# Fitting a minibinder to a helical face of a TolC family protein

The binder covers a stretch of helix on its target, a TolC family protein, where hydrophobic side chains alternate with charged and polar ones. It is a three-helix minibinder that meets this surface mainly through its first and third helices. All structures and binding outcomes here come from prediction, and none from measurement.

Target sequence: MSGEARQEGGAVPSPLPALSADALRAASAEVIRATAELERSARVLAEVRFELDTQEAERIAAGIEGKNESERKANLRLQLSEKYAELSGAEIGAAGARADLDIAKVRLDCLRFQLRLLEVQAGGRA

Starting binder: MRSRAERINYSKIRKVIEESLSGYLSPEDLEILLSDKDEDFDKGMSVKTILKRRFNEEAERIARRR

Computed backbone of the complex, before any changes:
């Protein structure tokens, strides 16, 4: 069990990239960025929903072809297919922004936990 | 009743935690932290709330073990 290949100058390794002050600042900045992006995405989704609801009301008031309610609903969906696709994209975008924010917060919490573990490991001398 | 979508999101979160903490925790301690016990998820608790509690409990447990 020789340690000759491991020559150390007697220094404990400085903060690793995952624990550095720069890593903490970057993780905090990413939470802020992801929060802003979620707010933007949620606003876009609300706008698309409002526009779709408006166009649905206009088509219903104008009369929708169909023998029964089921056929009329299907025809409405076909007439507004591009708007429903836009809504789906906005929903996917907002869900992605939420996931990104959750991950950013977890990454920041992991860095805080690393600090706490280092304090616990050093606690006999702190 | 949100277990499937949250389990997919939890898988990504689990990977982040494993990458960040594998050098700090033993595999056994990491598995306790990352337990996918369905009871917590079946209660509808958010993944974030569950993880914050587990981080606190894990640090305290490791501190007592020293």
């Amino acid at each position: 069990m020789s340690g000759e290949a491991r020559q150390e100058g007697g220094a404990v390794p400085s903060p690793l990239p995952a624990l550095s002050a720069d890593a903490l600042r970057a993780a905090s900045a990413e939470v802020i960025r992801a929060t802003a992006e979620l707010e933007r995405s949620a606003r876009v989704l609300a706008e698309v929903r409002f526009e779709l609801d408006t166009q649905e009301a206009e088509r219903i008031a104008a009369g929708i072809e169909g023998k029964n309610e089921s056929e009329r609903k299907a025809n409405l969906r076909l007439q507004l297919s591009e708007k429903y696709a836009e809504l789906s994209g906005a929903e996917i975008g907002a869900a992605g922004a939420r996931a990104d924010l959750d991950i950013a917060k977890v990454r920041l919490d992991c860095l805080r936990f690393q600090l706490r573990l280092l304090e616990v490991q050093a606690g006999g001398r702190a | 009743m949100r277990s499937r979508a949250e389990r997919i999101n939890y898988s990504k979160i689990r990977k982040v935690i494993e990458e960040s903490l594998s050098g700090y925790l033993s595999p056994e301690d990491l598995e306790i932290l990352l337990s996918d016990k369905d009871e917590d998820f079946d209660k509808g608790m958010s993944v974030k709330t569950i993880l914050k509690r587990r981080f606190n409990e894990e640090a305290e447990r490791i501190a007592r073990r020293r």

Residues numbered above 66 are the target's; lower numbers are the binder's unless stated otherwise. Each mutant is made from, and compared with, the current lead, initially the starting binder.

## Lysine in place of Val16, methionine in place of Arg66

Problem: Val16, in the first helix, rests against Arg107, and the terminal Arg66 against Val120. Would you expect these replacements to help the binder engage the target?

Solution: No, they should hinder it severely, and no reliable bound structure emerges. Lysine may be repelled by Arg107, though either replacement could be responsible.

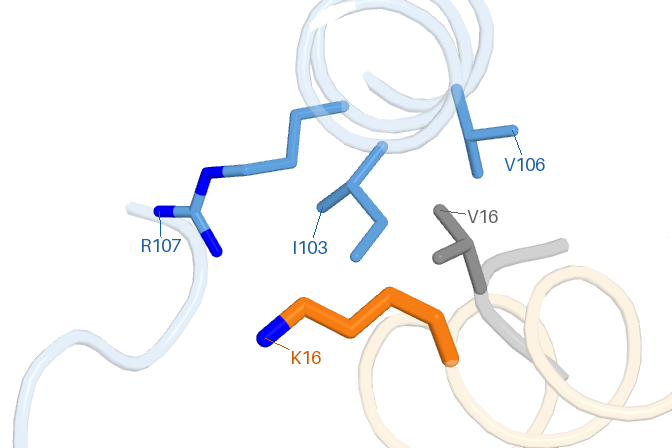
Lysine in place of Val16 near Ile103, Val106 and Arg107, with the old side chain gray, the new orange and target residues blue. In every panel, a dashed line is a polar contact in that particular model; some don't hold up in repeat predictions, and the text doesn't count them.

## Leucine in place of Asn9, glycine in place of Lys12, glutamine in place of Glu58

Problem: In the first helix, Asn9 grazes Ala99 and Asp102, and Lys12 lies against Ile103. Glu58, in the third, meets Phe113. Would this mutant be expected to raise or lower binding?

Solution: Lower it, most likely. Leu9 settles on Ala99 and Gln58 keeps Phe113, but Gly12 loses Ile103 and Tyr24 loses Leu118. Glycine may also weaken the helix.

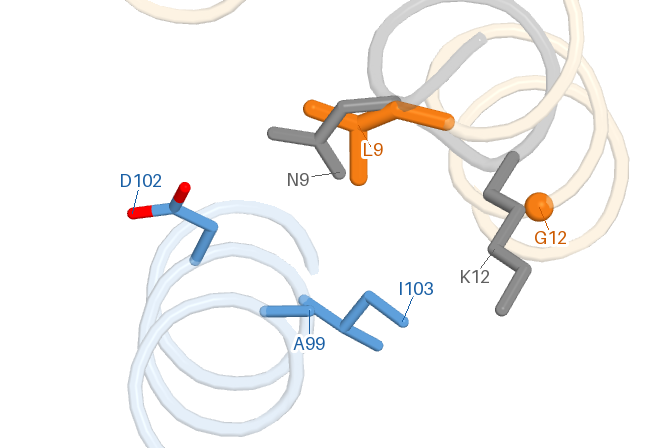
Leucine in place of Asn9 and glycine in place of Lys12, near Ala99, Asp102 and Ile103.

## Phenylalanine in place of Asn9, isoleucine in place of Val16, aspartate in place of Asn56

Problem: Asn9 skims Ala99 and Asp102, Val16 meets Arg107, and Asn56, in the third helix, hydrogen-bonds to Arg116. Is predicted binding tightened or loosened?

Solution: Seemingly neither. Phe9 covers Ala99, Asp102 and Ile103, Ile16 adds Ile103, and Asp56 forms a salt bridge with Arg116. These extra contacts do not explain the unchanged outcome.

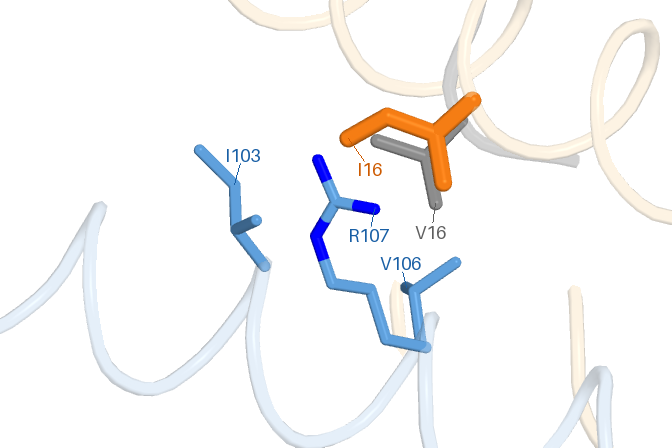
Isoleucine in place of Val16, near Ile103, Val106 and Arg107.

## Tryptophan in place of Tyr24

Problem: Tyr24, in the loop after the first helix, leans on Gln114 and Leu118. Would you expect tryptophan to help engagement?

Solution: Yes, it should help, and this mutant becomes the current lead. Trp24 keeps both contacts and adds Leu117 and the target's loop residues Pro17 and Leu19. Its larger ring probably buries more of the hydrophobic surface between the target's loop and helix.

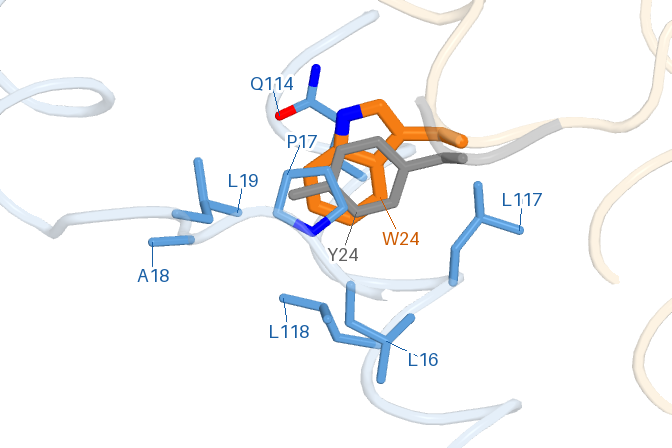
Tryptophan in place of Tyr24, with target residues Pro17, Leu19, Gln114, Leu117 and Leu118.

## Tyrosine in place of Ile17, valine in place of Lys48, glutamate in place of Ala59

Problem: Ile17, in the first helix, contacts Val106 and Cys110. In the third, Lys48 pairs with Asp102 near the like-charged Lys105, and Ala59 brushes Phe113, Arg116 and Val120. Should predicted binding rise or fall?

Solution: Fall steeply, most likely, with no dependable placement on the target. Tyrosine may be too bulky here, and valine cannot keep the salt bridge, but their effects are not separated.

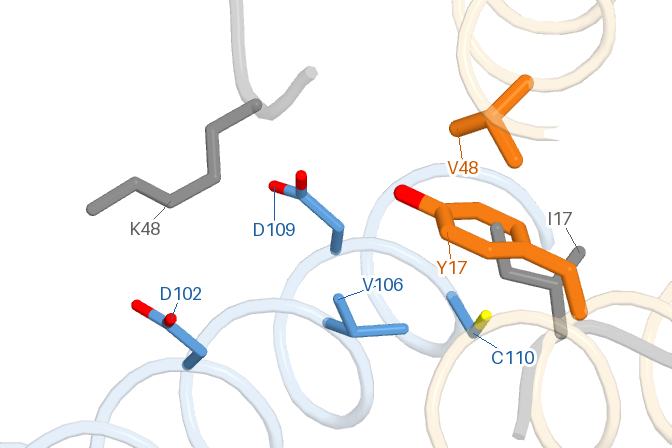
Tyrosine in place of Ile17 and valine in place of Lys48, near Asp102, Val106, Asp109 and Cys110.

## Alanine in place of Ser11

Problem: Ser11, in the first helix, has no lasting contact with the target. With alanine, is predicted binding tightened or loosened?

Solution: Seemingly neither. Ala11 also stays clear of the target, and any benefit from its preference for helices goes unseen. The current lead keeps serine.

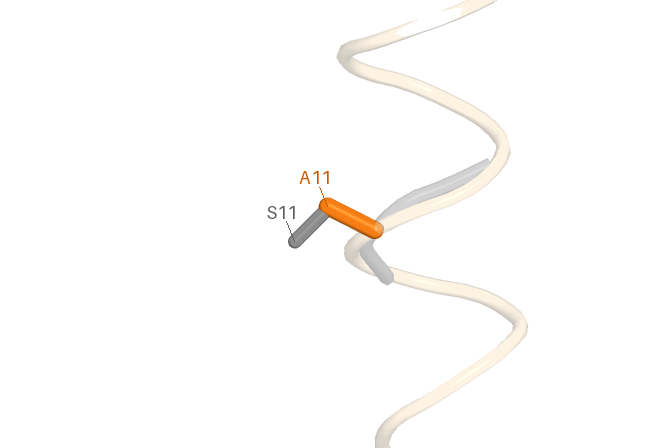
Alanine in place of Ser11, with no target residue close enough to draw.

## Valine in place of Ile13

Problem: Ile13, also in the first helix, sits against Val106. Would you expect valine to help engagement?

Solution: No, predicted engagement seems unaffected. Val13 still reaches Val106, so isoleucine's extra carbon appears dispensable. The current lead stands.

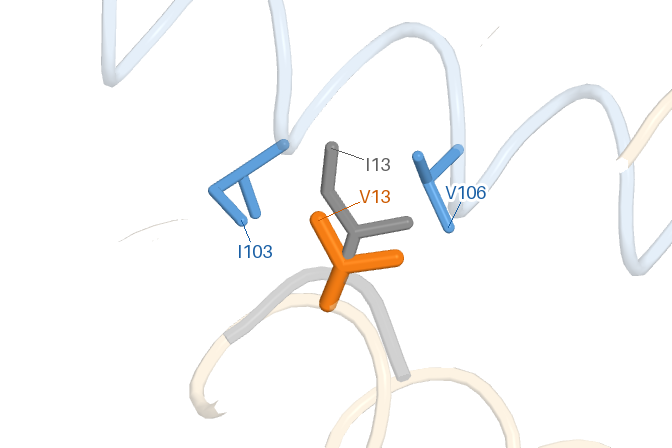
Valine in place of Ile13, near Ile103 and Val106.

## Phenylalanine in place of Leu21

Problem: Leu21, late in the first helix, nestles against Phe113. Would phenylalanine be expected to raise or lower binding?

Solution: Lower it greatly, most likely. Phe21 touches Cys110, Phe113, Gln114 and Leu117, but Ile17 loses Val106 and Cys110, and Ser20 loses a hydrogen bond to Gln114. The ring seems to wedge its neighbors off the target.

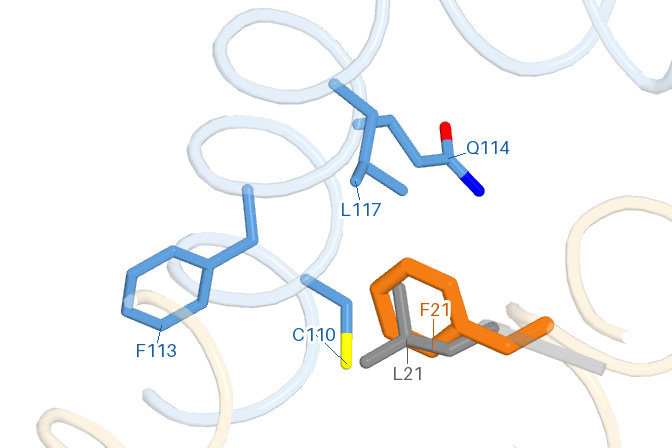
Phenylalanine in place of Leu21, among Cys110, Phe113, Gln114 and Leu117.

## Methionine in place of Val16, isoleucine in place of Phe55, aspartate in place of Asn56

Problem: Val16 now contacts Ile103 and Arg107. In the third helix, Phe55 covers Asp109 and Phe113, and Asn56 hydrogen-bonds to Arg116. Is predicted binding tightened or loosened?

Solution: Loosened considerably, by the look of it. Met16 adds Val106 and Asp56 pairs with Arg116, while Ile55 loses Asp109. Asp56 appeared earlier in a neutral mutant, so suspicion falls on the longer methionine or the missing ring.

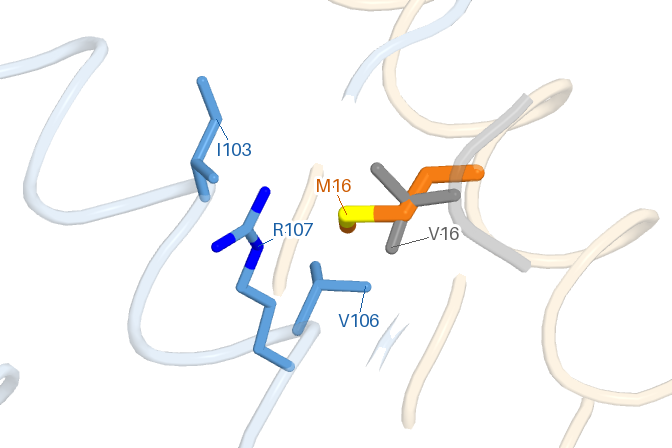
Methionine in place of Val16 near Ile103, Val106 and Arg107, with the old binder laid onto the new pose.

## Methionine in place of Leu21, arginine in place of Glu58

Problem: Leu21 and Glu58 both rest on Phe113. Would you expect these replacements to help engagement?

Solution: No, they should hinder it. Met21 spreads onto Cys110 and Gln114, but Arg58 only grazes Phe113, and Phe55 loses Asp109. Either could be at fault, although a wider reach from position 21 again accompanies a loss.

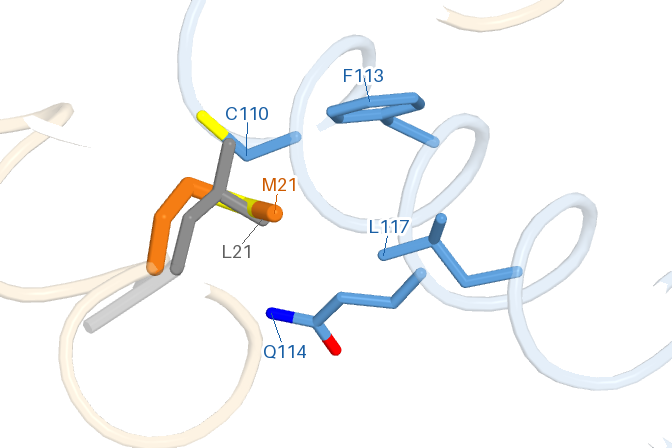
Methionine in place of Leu21, among Cys110, Phe113, Gln114 and Leu117.

## Tryptophan in place of Lys12, glutamine in place of Trp24, methionine in place of Ala59

Problem: Lys12 skims Ile103, and Ala59 skims Phe113, Arg116 and Val120. Trp24 spans the target's Pro17, Leu19, Gln114, Leu117 and Leu118. Would this mutant be expected to raise or lower binding?

Solution: Lower it sharply, most likely, leaving no trustworthy bound structure. Polar glutamine is presumably a poor substitute for the large ring, though added bulk at positions 12 and 59 may contribute.

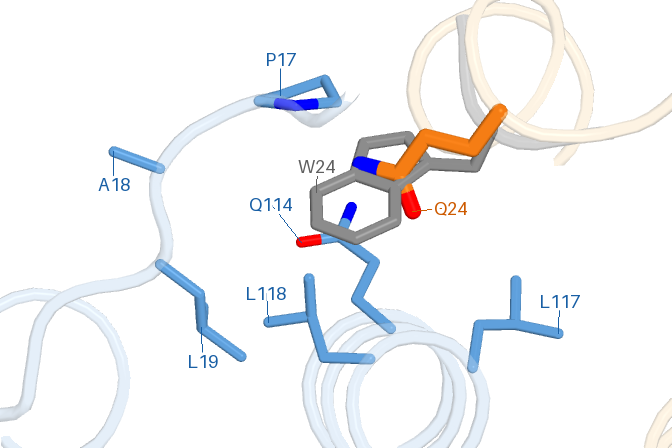
Glutamine in place of Trp24 near target Pro17, Leu19, Leu117 and Leu118, with the mutant laid onto the earlier design's pose.

## Isoleucine in place of Val16, valine in place of Ile17, tyrosine in place of Trp24

Problem: Val16 meets Ile103 and Arg107, Ile17 meets Val106 and Cys110, and Trp24 bridges the target's loop and helix. Is predicted binding tightened or loosened?

Solution: Loosened, by the look of it. Ile16 keeps its partners, but Val17 loses Val106. Tyr24 hydrogen-bonds to Gln114 yet gives up Leu117 and the target's loop. Reversing the earlier tryptophan gain probably explains at least part of the decline.

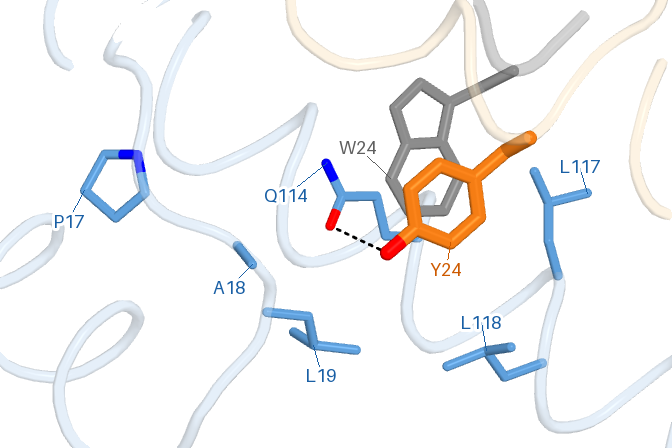
Tyrosine in place of Trp24, with target Pro17, Leu19, Gln114, Leu117 and Leu118.

## Serine in place of Trp24, proline in place of Glu58

Problem: Trp24 lies between the target's loop and helix, and Glu58 touches Phe113. Would you expect these replacements to help engagement?

Solution: No, they should hinder it badly, and the binder's placement becomes uncertain. Serine offers little hydrophobic surface, and proline may disrupt the third helix; either could suffice.

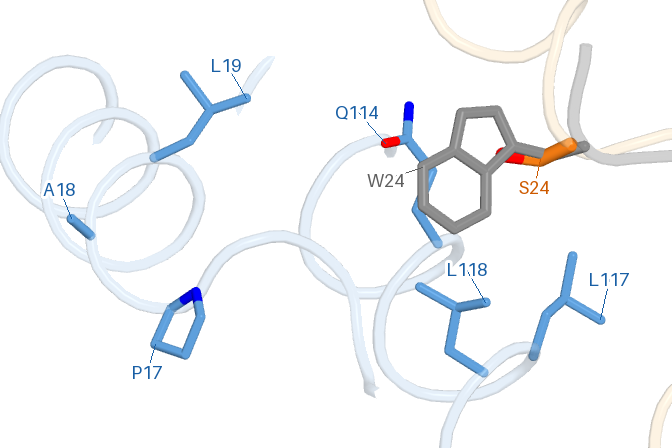
Serine in place of Trp24, near target Pro17, Leu19, Leu117 and Leu118.

## Phenylalanine in place of Asn9, glutamate in place of Ser20

Problem: Asn9 brushes Asp102. Ser20, in the first helix, contacts Cys110 and hydrogen-bonds to Gln114, partly through backbone. Would this mutant be expected to raise or lower binding?

Solution: Raise it, most likely, and both replacements enter the current lead. Phe9 lies on Ala99 and Asp102. Glu20 keeps Cys110 and the backbone hydrogen bond, trading the other for a salt bridge with Arg107, which Glu19 now also pairs with. Charge complementarity is a plausible reason, but Phe9 may share the credit.

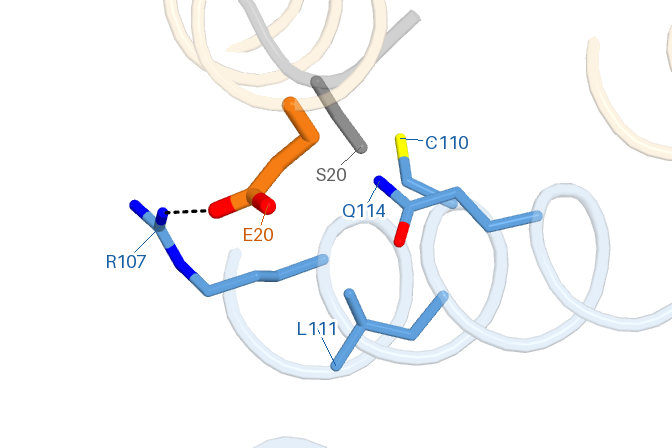
Glutamate in place of Ser20, near Arg107, Cys110 and Gln114.

## Methionine in place of Phe55, glutamine in place of Ala59

Problem: Phe55 covers Asp109, Cys110 and Phe113, while Ala59 lightly meets Phe113 and Arg116. Is predicted binding tightened or loosened?

Solution: Loosened, by the look of it. Met55 keeps the same partners and Gln59 presses closer on its own, but Leu21 loses a contact with Gln114. The contacts explain little; perhaps a rigid ring and a small neighbor fit better.

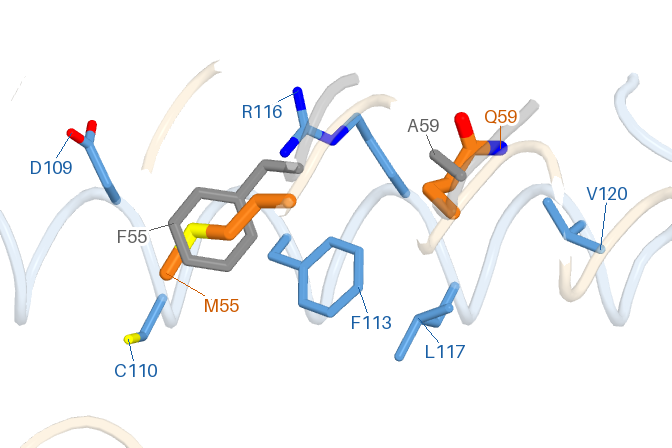
Methionine in place of Phe55 and glutamine in place of Ala59, near Asp109, Cys110, Phe113 and Arg116.

## Proline in place of Asn56

Problem: Asn56 hydrogen-bonds to Arg116 from the third helix. Would you expect proline to help engagement?

Solution: No, it should hinder it. Pro56 makes no lasting contact, the binder shifts, Phe55 loses Cys110 and Glu58 loses Phe113. Proline probably both removes the polar link and distorts the helix.

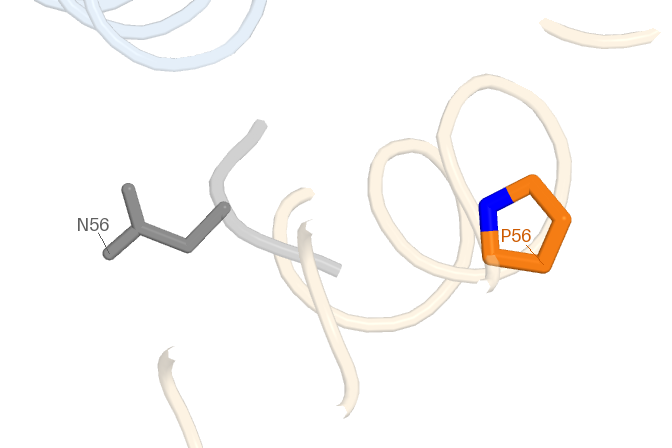
Proline in place of Asn56, with the old binder laid onto the new pose and no target residue close enough to draw.

## Arginine in place of Lys12, aspartate in place of Glu31, methionine in place of Lys37

Problem: Lys12 rests on Ile103, while Glu31 and Lys37, in the second helix, make no steady contact with the target. Would this mutant be expected to raise or lower binding?

Solution: Raise it, most likely, and all three replacements are kept. Arg12 stays on Ile103, while Asp31 and Met37 remain off the interface. Ile13 loses Ile103, Glu19 loses its salt bridge, and Glu20 lies less snugly against Arg107. The contacts do not explain the gain.

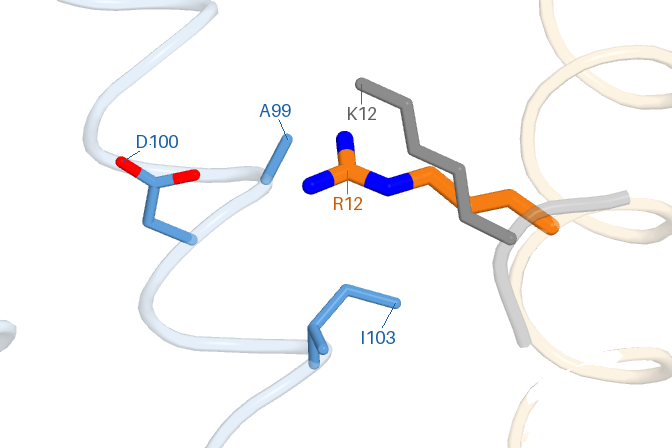
Arginine in place of Lys12, near Ala99, Asp100 and Ile103.

## What this target wants from a binder

That last mutant is the best overall, carrying Phe9, Arg12, Glu20, Trp24, Asp31 and Met37. Its interface is modelled with confidence, and its predicted binding is far better than the starting binder's.

Final binder: MRSRAERIFYSRIRKVIEEELSGWLSPEDLDILLSDMDEDFDKGMSVKTILKRRFNEEAERIARRR

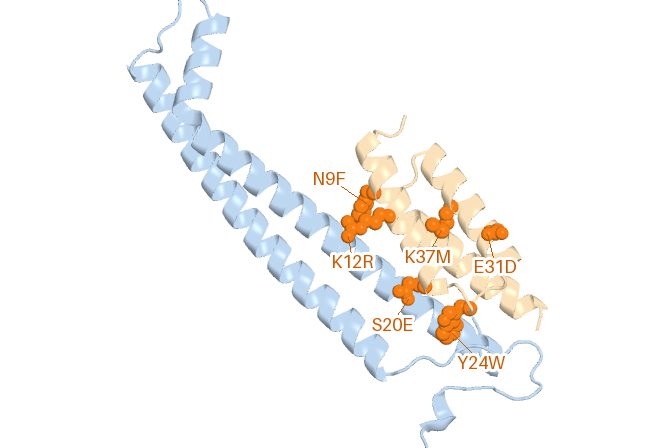
The final complex, with the target pale blue, the binder pale orange and side chains that differ from the start as orange spheres.

The predictions most clearly favor tryptophan at binder position 24, covering Gln114, Leu117, Leu118 and the target's loop from Leu16 to Leu19. Along the first helix they favor branched hydrophobic side chains at 13, 16 and 17 against Val106 and Arg107, and leucine at 21 against Phe113. Glutamate at 20 opposite Arg107, phenylalanine at 9 and arginine at 12 near Ile103 are supported only in combinations.

On the third helix, the favored design keeps Phe55 and Glu58 against Phe113, a hydrogen-bonding partner for Arg116 at 56, and a small residue at 59, with Ala63 and Arg66 meeting Val120. The predictions argue against phenylalanine at 21 and proline at 56 and, less directly, against smaller side chains at 24, lysine at 16 and glycine at 12. They favor added contacts only where the neighboring fit survives.